# Fitting a minibinder to a bacterial DNA binding protein

An exposed β-strand poses a double chemical problem. Its backbone needs hydrogen-bond partners in register, while the side chains around it need a surface of matching shape and polarity. This site on a bacterial DNA binding protein offers such a strand, with aromatic and small polar residues nearby, and the binder has 78 residues with which to meet it.

Target sequence: MYMLNAFSANMLAEFPVSVRFTEISATTMAELAQESVSAVGHADTAALFSTILGVKVPCNRVSVTLKSGENALLGQYSGPRLPEGATTLPEGASIKWVLVNVF

Starting binder: QTKTYILHFYAPPESLEEAIELAENSKSVFVLPSEDEESDSEAISKLLNSLLDSDISKEELERIFKSGGTIILAEELN

Computed backbone of the complex, before any changes:
Amino acid sequence: MYMLNAFSANMLAEFPVSVRFTEISATTMAELAQESVSAVGHADTAALFSTILGVKVPCNRVSVTLKSGENALLGQYSGPRLPEGATTLPEGASIKWVLVNVF
Amino acid sequence: QTKTYILHFYAPPESLEEAIELAENSKSVFVLPSEDEESDSEAISKLLNSLLDSDISKEELERIFKSGGTIILAEELN
């Protein structure tokens, strides 16, 4: 199950397809992320996710494809552009932790 | 409290009539540009943050249909 920093329709293998997005807590995300494979392609974002979740989220730039029956984890960052080397959430920024189910 | 969305992703409709039928069968319709992955991700991110306007006119739907964009039908379950 991949950890994503962005979701795109280009990740979907075929159409039509349905995707459920469920907002979850950082605690729940941290539990799920322990078994995940990172697809977070920016080092600053990966470091931020690692710090907030307390789990290893390495930077790993890969293409992701999701089929019906597959799941993914999503951290959706909202806020100012992360400064170089950022390890904490900037003022006014937030992350939505989202469970993604393709069906 | 916890928001849950189901997004139904459709390939570009084969006809304008099909596009209209999809739009009429849903309360919330969003169309992703087909141009690049970053634009799709930004639109989906805004939808998850409840920032996208879901109302679309027939004229806008026709223009988007001719451009080949992906149609998304959204349901908020919370």

Every structure and effect on binding described here comes from computation, not from experiment.

The binder's first strand pairs with the target's Val17 to Glu23 stretch. Its second helix lies against the target's Phe7, Ser8, Asn10, Phe21 and Gln76. Each variant is compared with the parent, meaning the best design so far.

## Variant 1: K3T/F9Q

If we introduce K3T/F9Q, the prediction is looser binding. In the parent, binder Lys3 makes a backbone hydrogen bond to target Glu23, and binder Phe9 nestles among the target's Phe7, Ala9, Leu12, Phe15 and Val19. The variant cannot be placed reliably. A polar glutamine probably suits that greasy pocket poorly, though K3T may contribute. The parent stays.

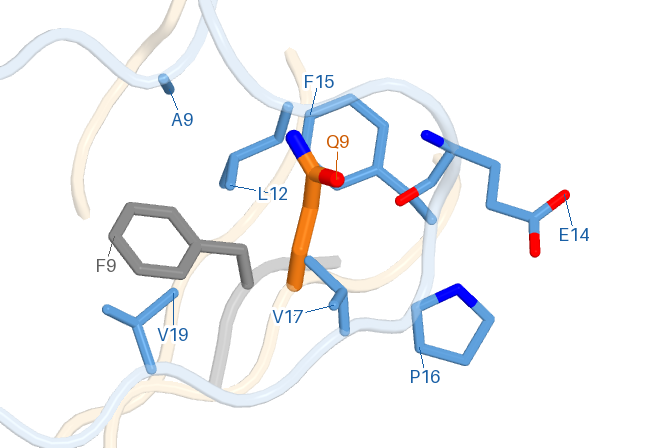
F9Q laid onto the parent's pose near target Leu12, Phe15 and Val19, with the old side chain gray, the new one orange and target residues blue. Throughout, dashed lines are the polar contacts of just the one model drawn; a bond that most other predictions lack is treated as absent in the text.

## Variant 2: Y5L/S41E

The Y5L/S41E change seems to do little to predicted binding. Binder position 5, in the first strand, keeps its backbone hydrogen bond to target Phe21, which needs no particular side chain. In the second helix, Glu41 trades serine's hydrogen bond to the target's Phe7 backbone for contact with target Ala6 and Ser8. Neither substitution is kept.

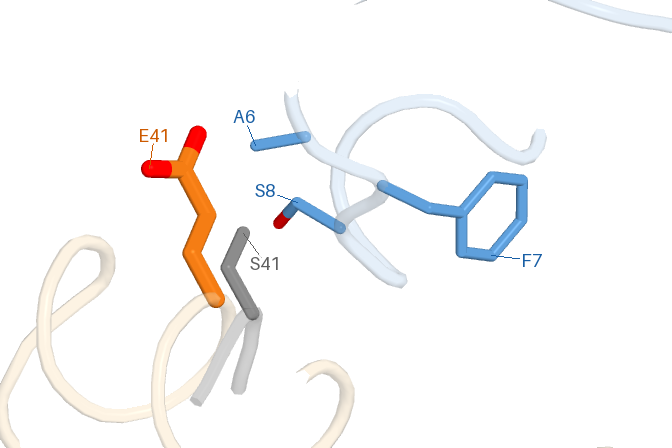
S41E beside target Ala6, Phe7 and Ser8.

## Variant 3: T2K/D40Q

The computed binding call for T2K/D40Q is essentially no change. Near the binder's N-terminus, Lys2 only grazes target Glu23, where threonine had rested. In the helix, Gln40 turns aspartate's contact with target Ser8 into a hydrogen bond, but binder Ser41 loses its bond to the target's Phe7 backbone. These shifts may cancel, and the parent stays.

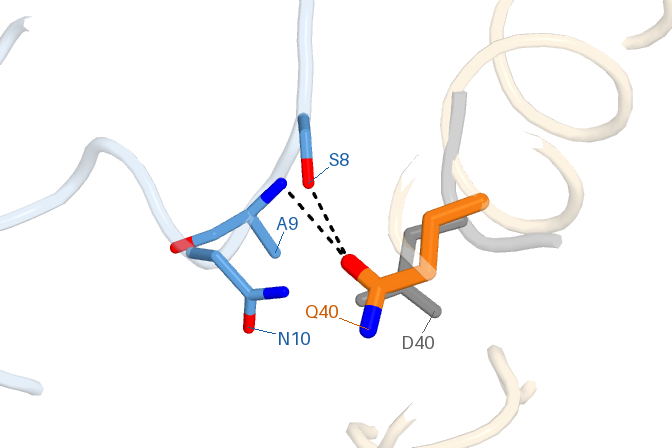
D40Q near target Ser8, Ala9 and Asn10.

## Variant 4: H8T/A11M

Binding was modelled for H8T/A11M, which hurts it. The parent's strand residue His8 hydrogen-bonds to target Ser18, and its loop residue Ala11 sits against target Phe15. No dependable pose emerges for the variant. Threonine may be too short to reach, or methionine too bulky to fit. Both are dropped.

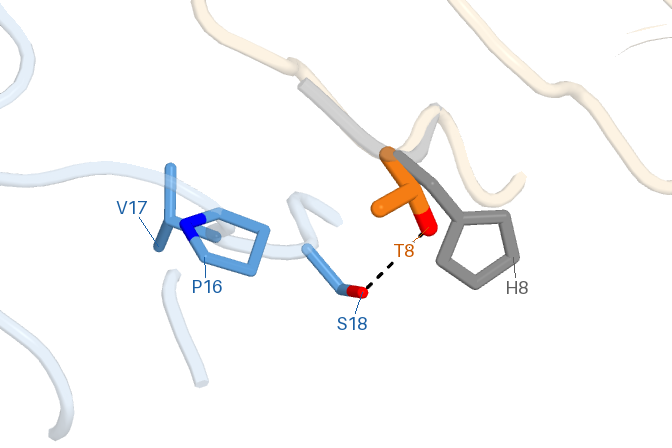
H8T beside target Pro16, Val17 and Ser18.

## Variant 5: T2K/Y10I

Our model estimates that T2K/Y10I diminishes binding, and it finds no trustworthy arrangement for the complex. In the parent, binder Thr2 touches target Glu23, and binder Tyr10 leans on target Pro16. Since T2K was tolerated in variant 3, suspicion falls on Y10I, which replaces a flat ring with a branched side chain where the strand ends. The parent stays.

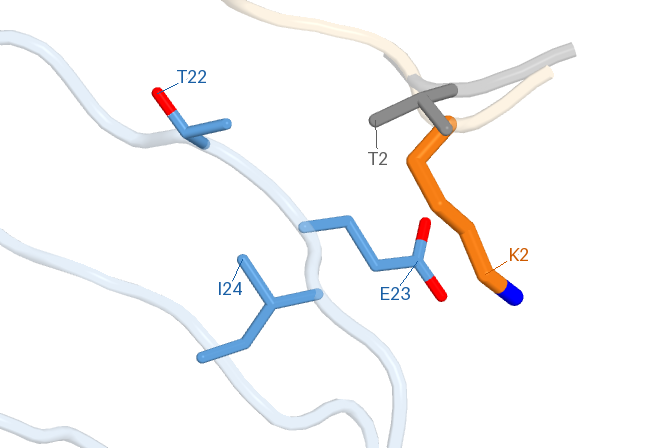
T2K near target Thr22, Glu23 and Ile24.

## Variant 6: Y5M/S41N

Predicted affinity following Y5M/S41N turns out about the same. Binder Met5 preserves the backbone pairing with target Phe21. Binder Asn41 keeps the hydrogen bond to the target's Phe7 backbone, adds one to target Gln76 and touches target Ala6. Meanwhile binder Ile44 gains target Phe21 but leaves Ser8, and binder Thr2 leaves target Glu23. An added hydrogen bond need not bring a net gain, and the pair is set aside.

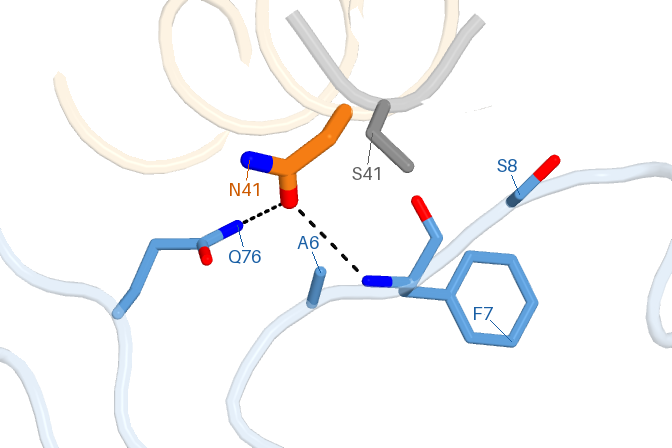
S41N among target Ala6, Phe7, Ser8 and Gln76.

## Variant 7: L7I/S50G

If we introduce L7I/S50G, we expect tighter binding. Like leucine, binder Ile7 pairs with the backbone of target Val19 and lies against target Phe21. Its β-branched shape favors strands and may steady this one. Binder position 50, in a loop, has no lasting target contact before or after.

Elsewhere, binder Phe9, Pro12 and Ile72 gain side-chain contact with target Val17, Phe15 and Ala9, respectively. Binder Thr2, Phe9 and Tyr10 lose target Glu23, Phe7 and Pro16. Neither substitution can be credited alone, and both enter the new parent.

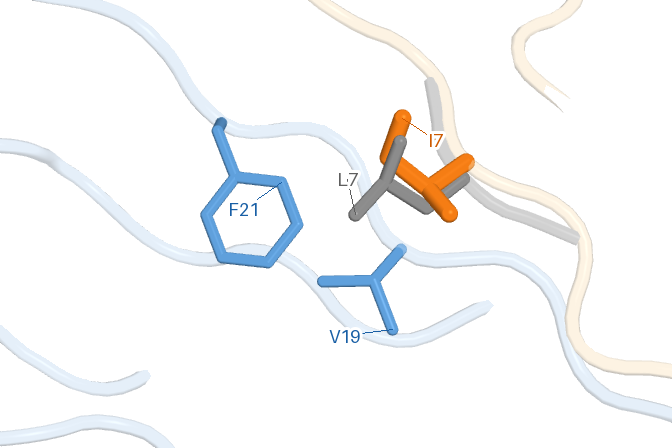
L7I beside target Val19 and Phe21.

## Variant 8: D40S/I56P

The D40S/I56P change seems to help predicted binding. In the current parent, binder Asp40 hydrogen-bonds to target Ser8 and the Ala9 backbone, whereas Ser40 bonds to target Asn10. A small, neutral hydroxyl may be cheaper to bury here than a carboxylate. Binder Pro56, like the isoleucine it replaces, stays clear of the target, but it could stiffen its loop. Both carry forward.

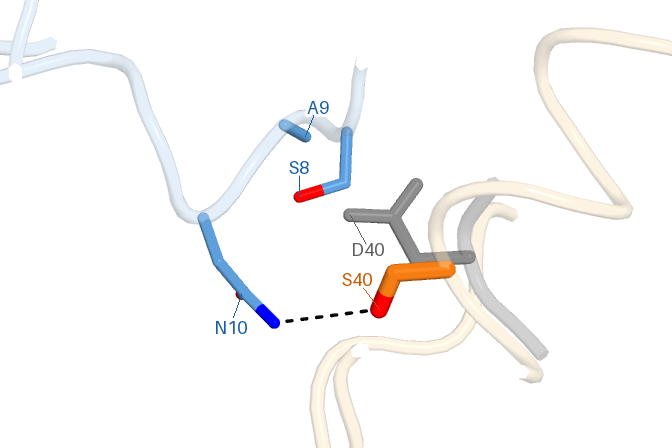
D40S near target Ser8, Ala9 and Asn10.

## Variant 9: L32I/L51E

The computed binding call for L32I/L51E is a gain. In the binder's second strand, Ile32 now brushes target Ala9, while loop position 51 still makes no stable target contact. Binder Ser40 moves from target Asn10 to touch Ser8 and hydrogen-bond to the Ala9 backbone. Binder Phe9 and Ile72 both release target Ala9. These contacts do not clearly explain the gain. The variant becomes the parent.

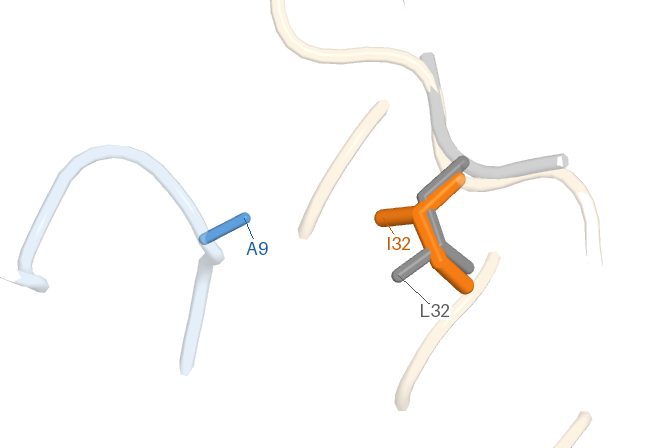
L32I near target Ala9.

## Variant 10: E21K/E37L

Binding was modelled for E21K/E37L, which hurts it badly. Position 21, in the binder's first helix, reverses its charge away from the interface. In the second helix, Leu37 rests against target Asn10 as glutamate did, but offers that amide no polar partner. Binder Ala11 loses target Phe15, and binder Phe9 regains target Ala9. The parent stays.

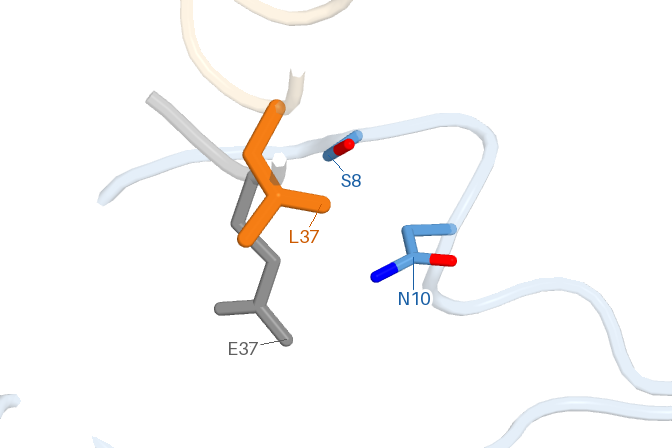
E37L beside target Ser8 and Asn10.

## Variant 11: P13I/E37L

Our model estimates that P13I/E37L diminishes binding. Binder loop position 13 makes no lasting target contact as either residue. Binder Leu37 now touches target Ala9 as well as Asn10, and binder Phe9 and Glu38 pick up those same residues, respectively. However, binder Pro12 loses target Phe15, perhaps because its loop loosens, and binder Ser40 loses target Ser8. Both substitutions are dropped.

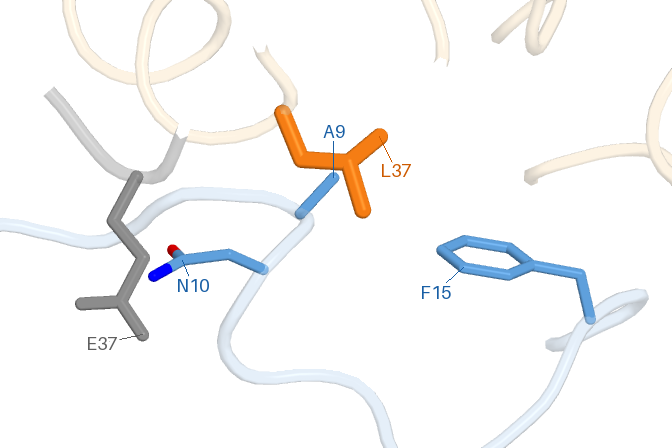
E37L near target Ala9, Asn10 and Phe15, with the parent laid onto the new pose.

## Variant 12: E37L/S39K

Predicted affinity following E37L/S39K turns out much lower. Binder Leu37 still meets target Asn10, and nearby Lys39, like the serine before it, does not engage the target. Binder Asn49 even gains a hydrogen bond to target Ser78, and binder Phe9 touches target Ala9. The contacts do not account for the drop, but E37L is becoming a common factor. The parent stays.

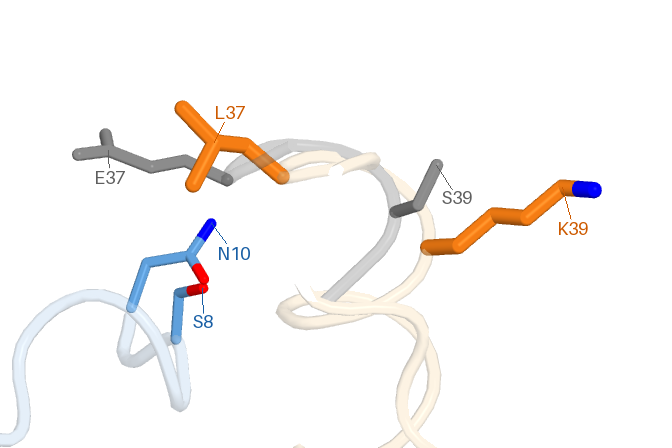
E37L/S39K near target Ser8 and Asn10.

## Variant 13: K3N/E37N

If we introduce K3N/E37N, the prediction is far looser binding. Binder Asn3 keeps lysine's contacts with target Glu23 and adds a hydrogen bond. Binder Asn37 hydrogen-bonds to target Ser8 and Asn10, where glutamate simply touched Asn10. Polarity alone therefore seems insufficient at position 37. Glutamate's charge or helix preference may matter, although K3N also removes a positive charge beside an acidic target residue. Neither is kept.

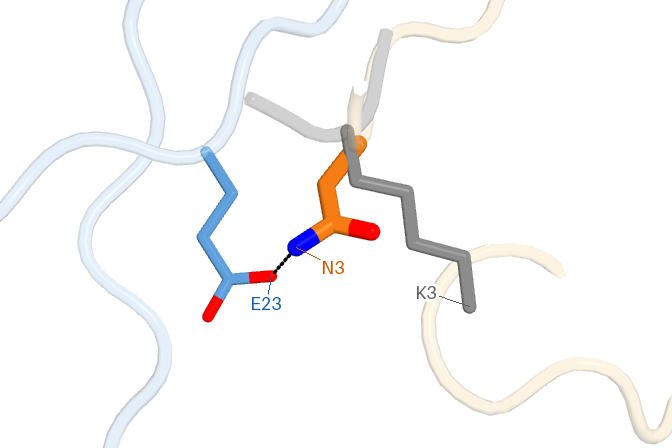
K3N beside target Glu23.

## Variant 14: A11V/E37F

The A11V/E37F change seems to hurt predicted binding severely. Binder Val11 retains alanine's contact with target Phe15. Binder Phe37 spreads across target Ala9, Asn10 and Phe15, and its backbone hydrogen-bonds to target Ser8. The broader contact does not explain the loss, but this is another uncharged replacement for glutamate. The parent stays.

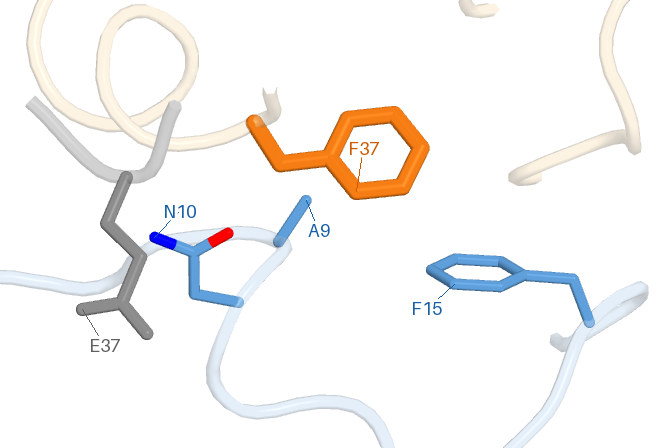
E37F near target Ala9, Asn10 and Phe15, with the parent laid onto the new pose.

## Variant 15: V29Y/S40D

The computed binding call for V29Y/S40D is a large loss. Position 29, in the binder's second strand, stays off the target, although a bulky tyrosine could strain the fold. Binder Asp40 hydrogen-bonds to target Ser8 but gives up serine's bond to the Ala9 backbone. This agrees with variant 8 in favoring serine, without isolating its effect. Both are dropped.

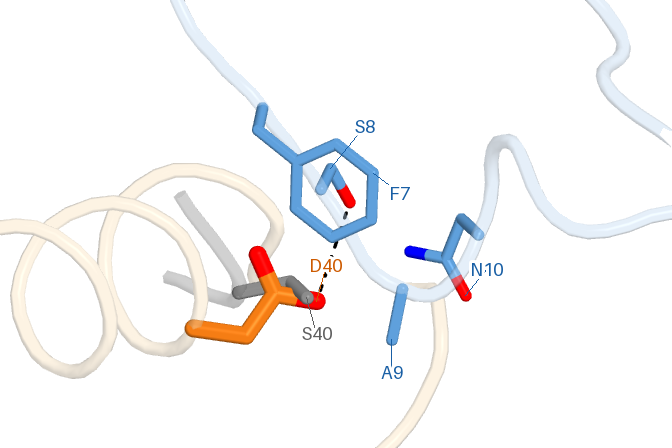
S40D among target Phe7, Ser8, Ala9 and Asn10.

## Variant 16: E37L/L48K

Binding was modelled for E37L/L48K, which hurts it greatly. Binder Leu37 leaves target Asn10 and makes a backbone hydrogen bond to target Ser8. Farther along the helix, Lys48 abandons leucine's contact with target Phe21, plausibly because a charged side chain prefers water. Binder Tyr5 gains contact with that ring, but binder Ser45 loses target Gln76. The parent stays.

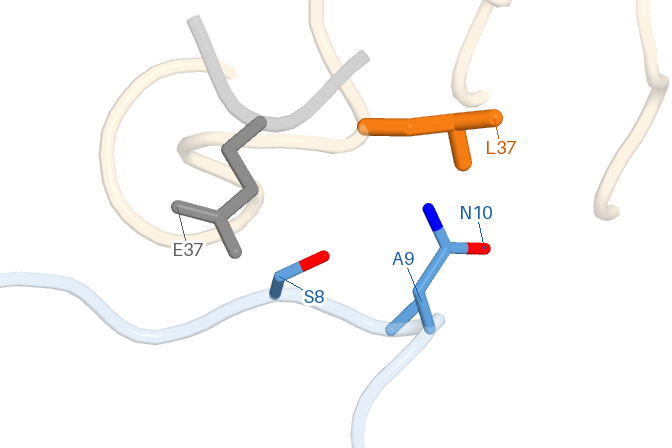
E37L near target Ser8, Ala9 and Asn10, with the parent laid onto the new pose.

## What this target wants

The best design is variant 9, carrying L7I/L32I/D40S/S50G/L51E/I56P. It is predicted to bind far better than the starting design, with a confidently modelled interface.

Final binder: QTKTYIIHFYAPPESLEEAIELAENSKSVFVIPSEDEESSSEAISKLLNGELDSDPSKEELERIFKSGGTIILAEELN

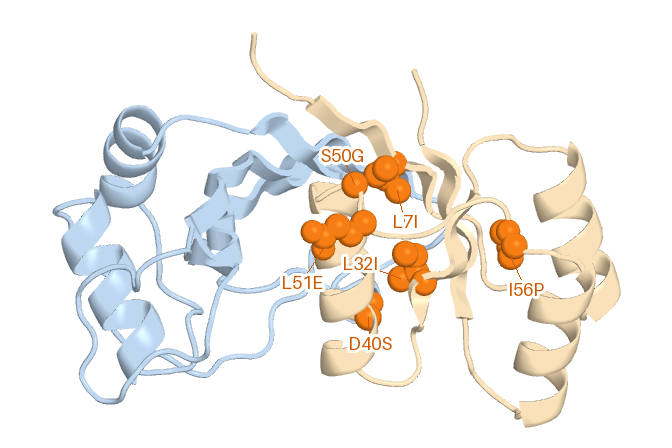
The final complex, with the target pale blue, the binder pale orange and side chains that differ from the start as orange spheres.

The predictions favor a strand whose backbone at binder positions 3, 5, 7 and 9 pairs with target Glu23, Phe21, Val19 and Val17. Around it they favor nonpolar side chains: binder Phe9 against target Leu12, Phe15 and Val19, binder Ile7 and Leu48 against target Phe21, and binder Ile44 against target Phe7. Binder Ala11, Pro12 and Ile72 surround target Phe15, while binder His8 supplies a hydrogen bond to target Ser18.

Beside the target's Ser8 to Asn10 stretch, the predictions favor a small, neutral serine at binder position 40 and glutamate at 37. Binder positions 5 and 41 appear tolerant. Because substitutions always came in pairs, each preference is an inference. The predictions argue against polar or charged residues at binder positions 9 and 48, against replacing Tyr10 with isoleucine, and most consistently against replacing Glu37, even when the replacement makes more contacts.